The target was a bAvd-like domain-containing protein from Desulfobacterales, possibly represented here by a single domain. The site lay mostly on helices, with adjoining loop residues, and offered a mixture of hydrophobic, polar and charged side chains. The binder was a 121-residue nanobody.

Target sequence: MAKYEHLPIYKKAFELNVYFETIVRGFSRYHKYSLGTELRTSARDAVQLIIRANNTRDKNPILLELREHLEKIKLTIRLCKEVKAFNNFNSFQVAFNLVSDISRQNEGWLKSLRLKKQ

Starting nanobody sequence: QVQLQESGGGLVQAGGSLRLSCAASGRTSSIAIMGWFRQAPGKEREFVAAIFLSLGSENYADSVKGRFTISRDNAKNTVYLQMNSLKPEDTAVYYCAALGDESKDGTFDYWGQGTQVTVSS

A model of the two together, with the target as the first chain:
């Protein structure tokens, strides 16, 4: 639809949201409405930040906010693994690699903005 | 259901290359993610690479990033893993795996038989 839909970082964040819906569907009732809700909400917020950054001239503050948000998602994924909210180890591996790749792309975006000012 | 058939494994010297193939058959329209996992003797199965069919993004484990490339030929329902700059640490049985759109918890429900990759020093 909009030009943000072709951004690699948007594609990965959208696919992370789809994957978290699948993962959380398998959470126990105890975890589904606590850590599971946190995962889903945080993933949606990440997509919204990417869209906002694309639509805003001064992107730096938004991408710094996204950095902090992605670190929160990584923490939540690790907590889910530790309390065994994930039903299998493969789901953790895929989820964590997706978030880590989004983080690396966000850092690349921040770097490109800094280099353009030089 | 979905059936997965791997091919392309073998013995190769360190620094060499191999290309693995995975052909999917059956209810292939229900596949949401295809990818590769590997298992070395005495170790847990670990993620290698995946391709998400909704928007086509590729995802790689850090240990293989820059050396391995996953690709897909949608017309043939086939996924490839091009493995370059192979190291002895890459020695493992490589499994093709698929996640169907009916998955309840992100489980890869469909697995191939595995193909051995051995990298000699």
């Amino acid at each position: 639809m909009a030009k943000y839909e072709h951004l690699p970082i948007y594609k990965k964040a959208f696919e992370l949201n789809v994957y978290f819906e699948t993962i959380v569907r398998g959470f126990s009732r105890y975890h589904k409405y606590s850590l599971g809700t946190e995962l889903r909400t945080s993933a949606r917020d990440a997509v919204q930040l990417i869209i906002r950054a694309n639509n805003t001239r001064d992107k730096n503050p938004i991408l710094l906010e996204l950095r902090e948000h992605l670190e929160k998602i990584k923490l939540t994924i690790r907590l889910c693994k530790e309390v065994k909210a994930f039903n299998n180890f493969n789901s953790f591996q895929v989820a964590f690699n997706l978030v880590s790749d989004i983080s690396r792309q966000n850092e690349g975006w921040l770097k490109s903005l800094r280099l353009k000012k030089q | 259901q979905v059936q997965l058939q791997e091919s392309g494994g073998g013995l190769v010297q360190a620094g060499g290359s191999l290309r693995l193939s995975c052909a999917a058959s059956g209810r292939t329209s229900s596949i949401a993610i295809m990818g590769w996992f590997r298992q070395a003797p005495g170790k847990e199965r670990e993620f290698v690479a995946a391709i998400f069919l909704s928007l086509g993004s590729e995802n790689y484990a850090d240990s293989v990033k820059g050396r391995f490339t996953i690709s897909r030929d949608n017309a043939k329902n086939t996924v490839y893993l091009q493995m370059n700059s192979l190291k002895p640490e890459d020695t493992a049985v490589y499994y093709c795996a698929a996640l169907g759109d009916e998955s309840k918890d992100g489980t890869f429900d469909y697995w191939g038989q595995g193909t051995q990759v051995t990298v000699s020093s």

Residues were numbered sequentially along each chain, without an antibody numbering scheme. All structures and changes in binding described here were computational predictions, not experimental observations. Each mutant carried substitutions in the nanobody and was compared with the template, the best design up to that point.

In the starting model, CDR2 lay against target residues K11 to E15 and L98, while CDR3 reached target R25, G26, N87, N88 and S91. The framework also took part: nanobody F37 and F47 covered target N90, Q93, V94 and N97, and nanobody D62 and K65 formed salt bridges with target R104 and D101, respectively.

Mutant 1 combined F52E in CDR2 with D105E in CDR3 and ranked far worse. In the template, F52 packed against target E15 and L98, and D105 hydrogen-bonded to target N87. The mutant could not be placed reliably on the target. A carboxylate replacing an aromatic ring beside E15 plausibly introduced repulsion, although the longer side chain at 105 may also have contributed.

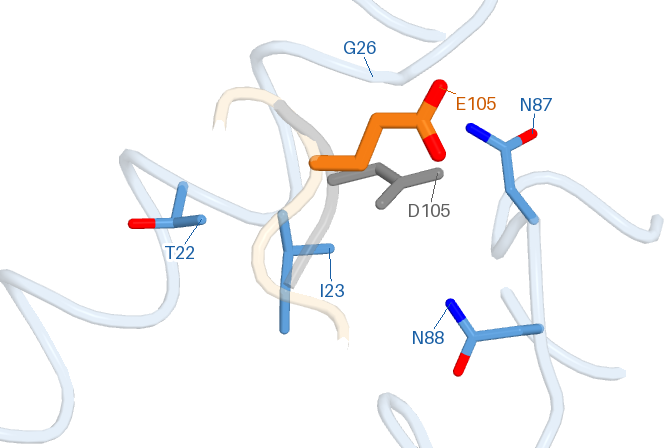
D105E overlaid on the template's pose near target T22, I23, G26, N87 and N88, with the old side chain gray, the new one orange and target residues blue. The close-ups each come from a single predicted structure, whose polar contacts are dashed; some don't hold up in repeat predictions, and the text doesn't count them.

Mutant 2 carried F52M alone, and the modelled interaction became much weaker. No dependable pose emerged, even though methionine retained hydrophobic character. This suggested that packing against target E15 and L98 relied on the flat, rigid shape of phenylalanine.

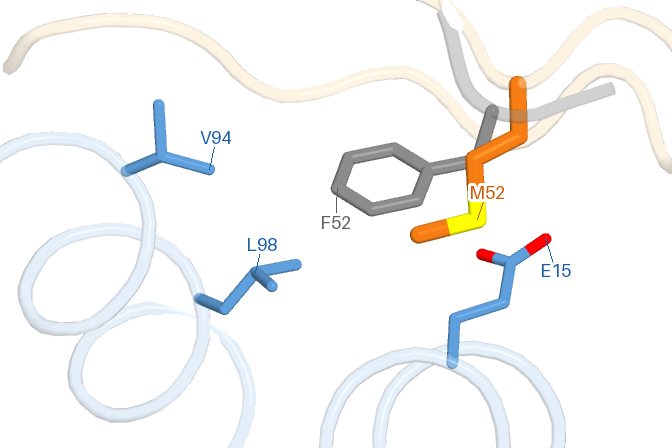
F52M overlaid on the template's pose, with target E15, V94 and L98.

With G106A in CDR3, mutant 3 ranked better and became the template. G106 had made backbone hydrogen bonds to target Y19 and S91. Alanine kept the bond to S91, bonded backbone to backbone with target N87, and packed against target G26 and F27. Framework R45 also gained hydrogen bonds to target N90, while a few contacts elsewhere were lost. The added methyl group probably filled a small space and restricted the loop's flexibility.

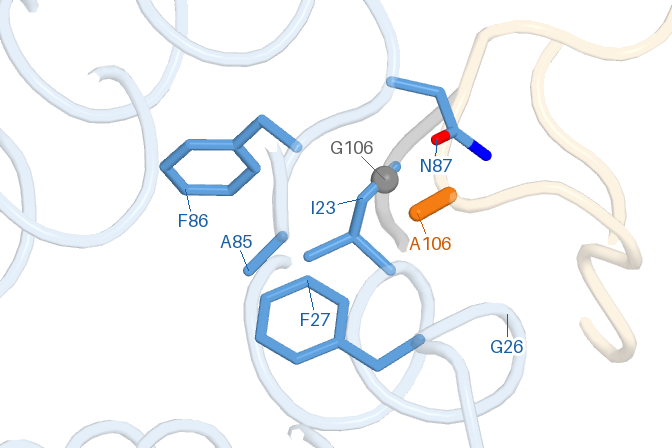
G106A, with the old binder overlaid on the new pose, among target I23, G26, F27, A85, F86 and N87.

The CDR3 pair K104R and T107G left the ranking of mutant 4 essentially unchanged. Arginine, like lysine, only grazed target G26. Glycine gave up the hydrogen bond from T107 to target N88 and lay loosely near target I23, N88 and S91, so that bond appeared dispensable. Neither substitution was retained.

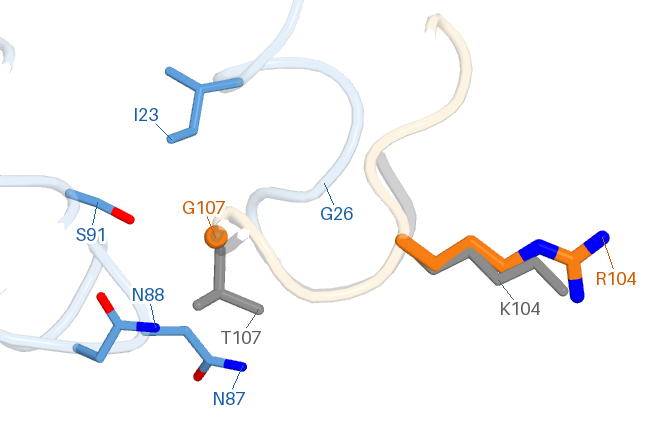
T107G and K104R, with target I23, G26, N87, N88 and S91.

Mutant 5, with L55F in CDR2 and S103L in CDR3, ranked far below the template. L55 had packed against target F14 and E15, and S103 had shared a backbone hydrogen bond with target G26. The mutant had no reliable binding geometry. Either larger side chain might have crowded its surroundings, and their effects could not be separated.

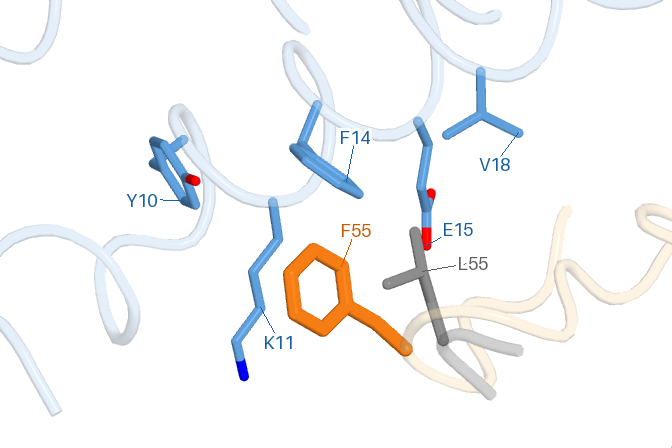
L55F beside target Y10, K11, F14, E15 and V18.

D105S and T107G together strengthened the modelled interaction in mutant 6, and both were carried forward. D105 had made a backbone hydrogen bond to target N87, and T107 a hydrogen bond to target N88, whereas their replacements touched this region only lightly. Between them, A106 gained packing against target F86. Smaller neighbours may have let the alanine settle against the target loop. Since T107G had also appeared in the neutral mutant 4, D105S was a plausible contributor, but it was never tested alone.

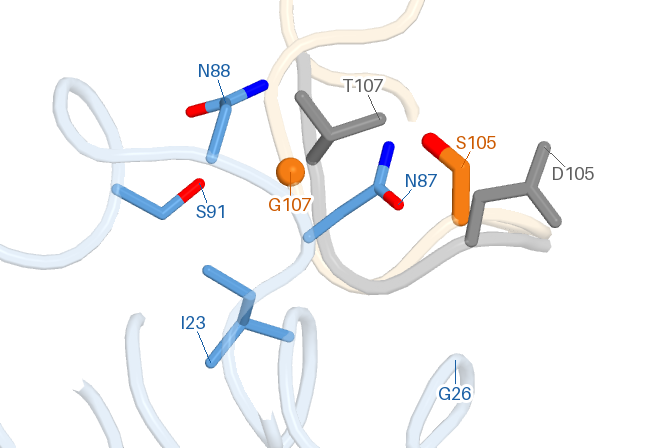
T107G and D105S near target I23, G26, N87, N88 and S91.

Mutant 7 introduced A106M and F108Q into CDR3 and ranked much worse. Methionine lost the alanine's packing on target F27 and F86 and its backbone bonds to N87 and S91, merely brushing target R25 and G26. Glutamine made no stable contact, whereas F108 had packed on target V94. Several other nanobody residues now met target F89, which suggested a shifted pose. Overfilling at 106 and loss of hydrophobic surface at 108 were both possible causes.

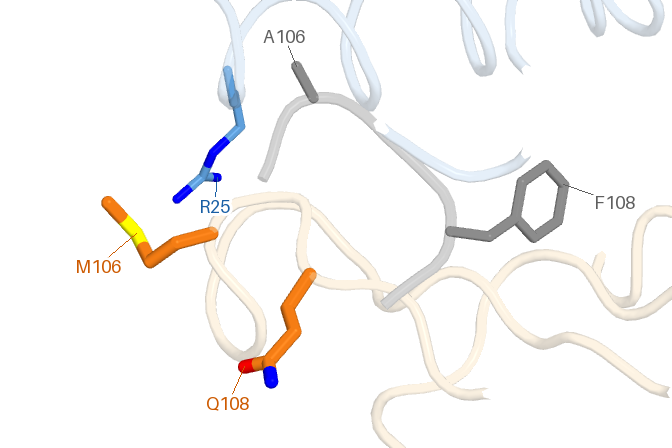
A106M and F108Q, with the old binder overlaid on the new pose and target R25 drawn.

In mutant 8, I33W in CDR1 and A106Y in CDR3 greatly weakened the modelled interaction. I33 had packed on target Y19, but tryptophan lay against target V94 and L98 instead. Tyrosine packed on target N87 and kept the backbone bond to S91, yet lost the contacts with F27 and F86. Nanobody R45 also lost its bonds to target N90. The large rings seemed to disturb the existing fit, though neither could be blamed individually.

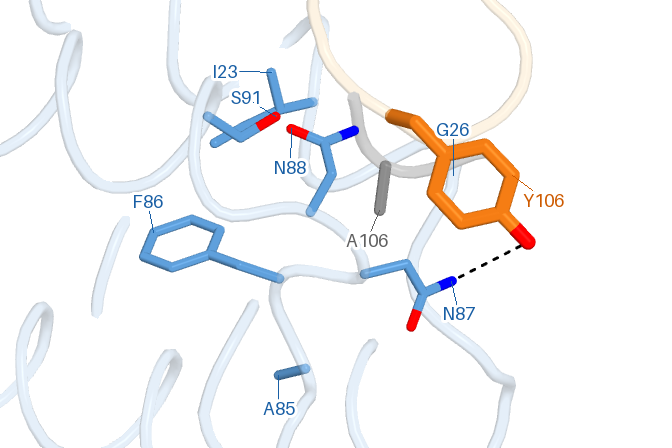
A106Y among target I23, G26, A85, F86, N87, N88 and S91.

Mutant 9, the single CDR3 substitution G107S, ranked about level with the template and was not kept. Serine made the same glancing contacts as glycine with target I23, N87, N88 and S91. Nanobody L99 gained packing on target I23 while A106 lost it on target F86, changes that may have offset each other.

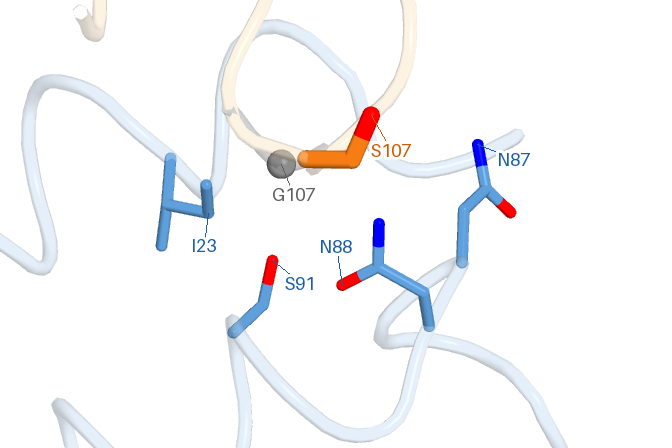
G107S near target I23, N87, N88 and S91.

F52Y in CDR2 made mutant 10 rank far worse. By this stage F52 packed against target E15, V18, Y19 and L98, and adding a hydroxyl group was enough to leave the model without a credible pose. The largely hydrophobic pocket probably lacked either room or a hydrogen-bonding partner for it. Together with F52M, this pointed to a need for both the shape and the nonpolar character of phenylalanine.

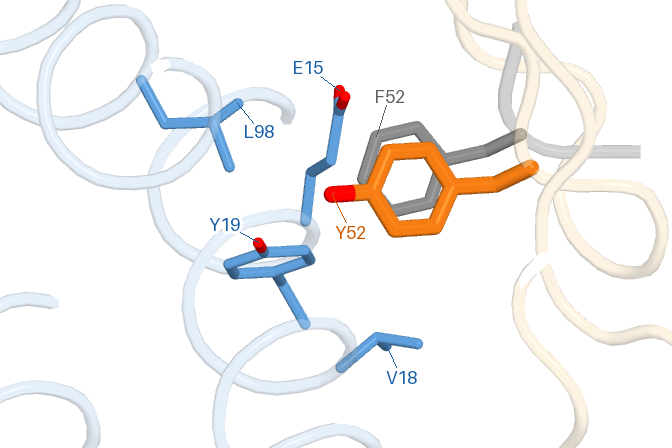
F52Y with target E15, V18, Y19 and L98.

Mutant 11 paired S105G with F108I in CDR3, and its modelled interaction was much weaker. S105 had made only slight contact with target G26 and N87, while F108 had packed on target V94. The mutant's position on the target was uncertain. A shorter, branched isoleucine may have failed to replace the ring, or glycine may have made the loop too flexible.

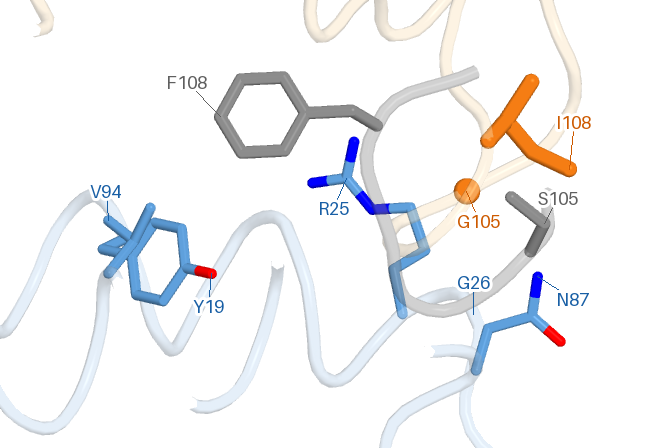
F108I and S105G overlaid on the template's pose, with target Y19, R25, G26, N87 and V94.

Mutant 12, carrying I33T in CDR1 and S103F in CDR3, ranked worse. Threonine retained only a light contact with target Y19, on which isoleucine had packed. S103 had skimmed target T22 and G26, but phenylalanine found no consistent partner. CDR2 also adjusted: F52 exchanged target V18 for V94, L55 gained contact with target K11, and S57 and N59 lost hydrogen bonds to target E15. These changes did not identify which substitution was costly.

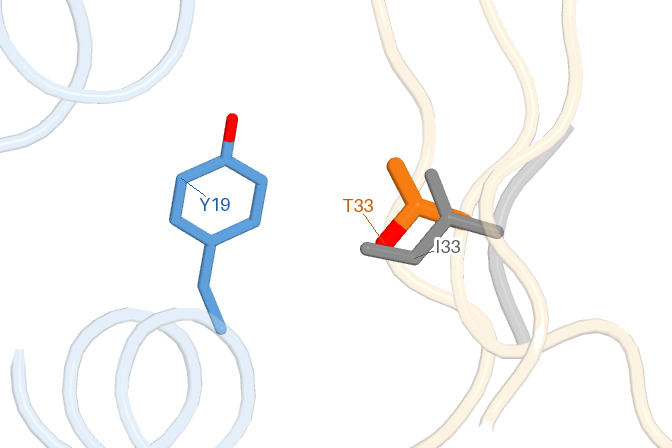
I33T beside target Y19.

The CDR3 substitutions S103P and F108Y placed mutant 13 far below the template. Proline packed on target R25, replacing the serine's slight contacts, but tyrosine only grazed target V94 and its neighbours where F108 had packed. Nanobody F52 lost contact with target L98, and A106 lost its backbone bond to target N87. The added hydroxyl may have displaced the ring, or proline may have distorted the loop.

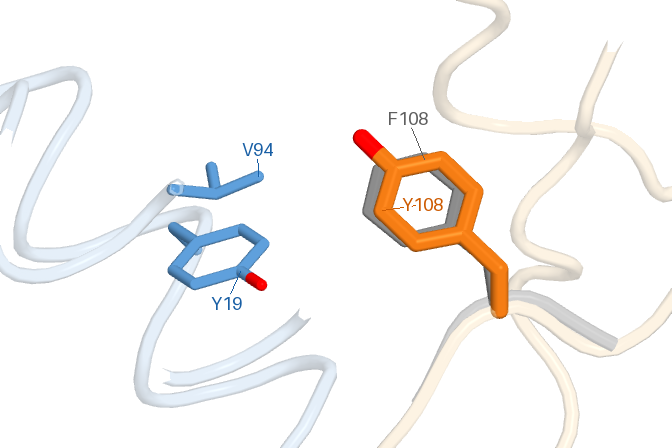
F108Y near target Y19 and V94.

E102K and S105T, both in CDR3, made no appreciable difference to the rank of mutant 14, and the template was kept. Lysine packed against target R25, which glutamate had scarcely reached, while threonine stayed as loosely associated with target G26 and N87 as serine. Tolerance of the charge reversal suggested that attraction between nanobody E102 and target R25 mattered little.

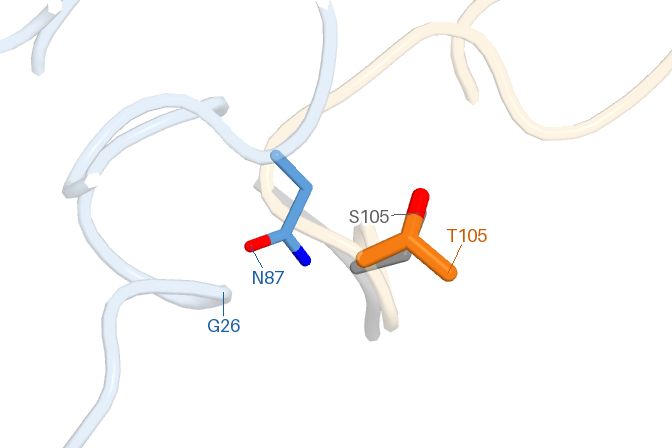
S105T near target G26 and N87.

Mutant 15 combined I33T in CDR1 with S57T in CDR2; the modelled interaction grew stronger, and this became the template. T33 again touched target Y19 only lightly. S57 had hydrogen-bonded to and packed on target E15, whereas threonine lost that bond and packed against both K12 and E15 of the target, presumably helped by its extra methyl group. Nanobody F52 moved from target V18 to V94, and L55 gained packing on target K11 and a backbone bond to E15. Because these adjustments also occurred in mutant 12, they probably followed from I33T. The opposite outcomes implicated S57T as helpful, S103F as harmful, or both.

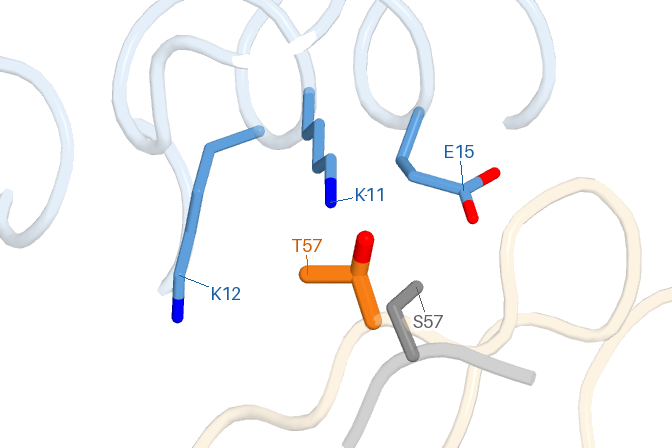
S57T with target K11, K12 and E15.

With G100L in CDR3, mutant 16 ranked much like the template and was set aside. Leucine, like glycine, had only marginal contact with target T22, so its added hydrophobic surface apparently went unused. Small gains and losses elsewhere brought no net benefit.

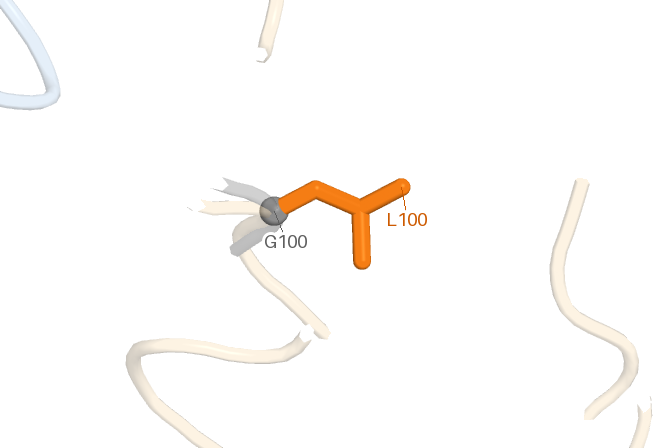
G100L, with no target residue close enough to be drawn.

The CDR3 substitution E102D left the modelled interaction of mutant 17 about as strong as before, and it was not adopted. Both acidic side chains sat at the fringe of target R25, and nanobody F108 gained packing on target S91. The result again suggested that position 102 was peripheral.

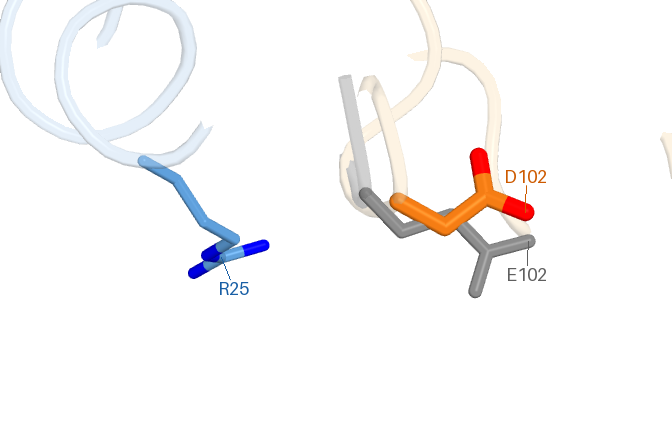
E102D near target R25.

Mutant 18 carried L55D and E58Q in CDR2 and ranked far worse. L55 had packed against target K11, F14 and E15, and E58 had made a backbone hydrogen bond to target K12. No trustworthy pose was obtained. Aspartate removed a hydrophobic side chain and put negative charge beside E15, which seemed the likelier cause, although loss of the charge at 58 could not be excluded.

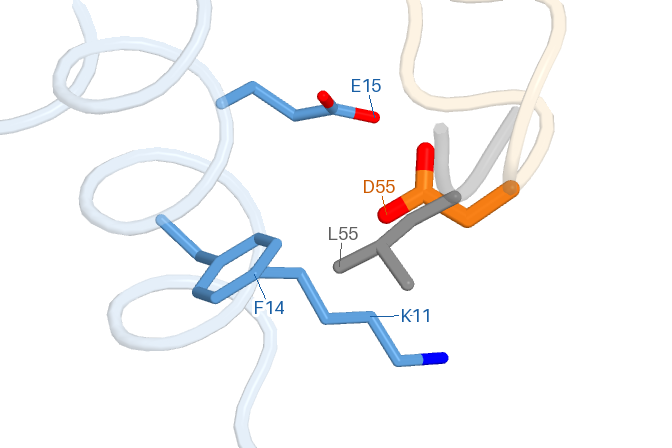
L55D overlaid on the template's pose, with target K11, F14 and E15.

The best design overall was mutant 15, which carried I33T, S57T, D105S, G106A and T107G. It ranked far better than the starting nanobody, and its interface was predicted with confidence.

Final nanobody sequence: QVQLQESGGGLVQAGGSLRLSCAASGRTSSIATMGWFRQAPGKEREFVAAIFLSLGTENYADSVKGRFTISRDNAKNTVYLQMNSLKPEDTAVYYCAALGDESKSAGFDYWGQGTQVTVSS

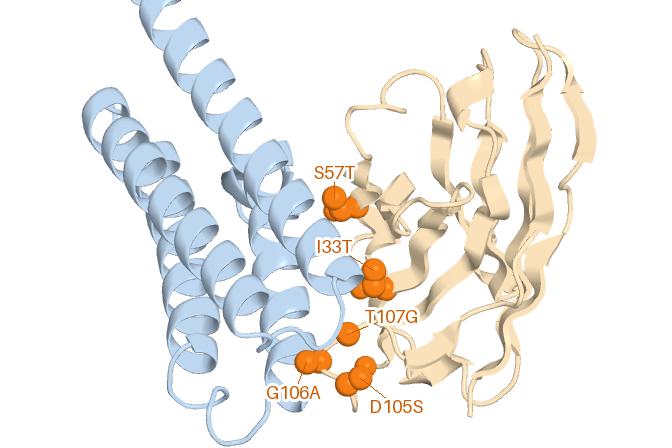
The final complex, with the target pale blue, the binder pale orange and the side chains that differ from the start shown as orange spheres.

For this target, the predictions favored closely fitting hydrophobic side chains at the main contacts. The clearest preference was for phenylalanine at nanobody position 52, against target E15, Y19, V94 and L98; even methionine and tyrosine were poor substitutes. Leucine at 55, against target K11, F14 and E15, and phenylalanine at 108, against target V94, also appeared worth preserving, although they were changed only in double mutants. The framework contacts of F37, R45 and F47 with the target helix from N90 to N97, and the salt bridges of D62 and K65, were present in the final model but were never varied.

In CDR3, the predictions favored alanine at 106, against target G26 and F27, flanked by small uncharged residues at 105 and 107. Threonines at 33 and 57 were favored as a pair, while the changes tried at 100, 102 and 104 had little effect. With the caveat that each was tested alongside another substitution, the features to avoid were bulky side chains at 33 and 106, large hydrophobic residues or proline at 103, and acidic side chains at 52 or 55, next to target E15.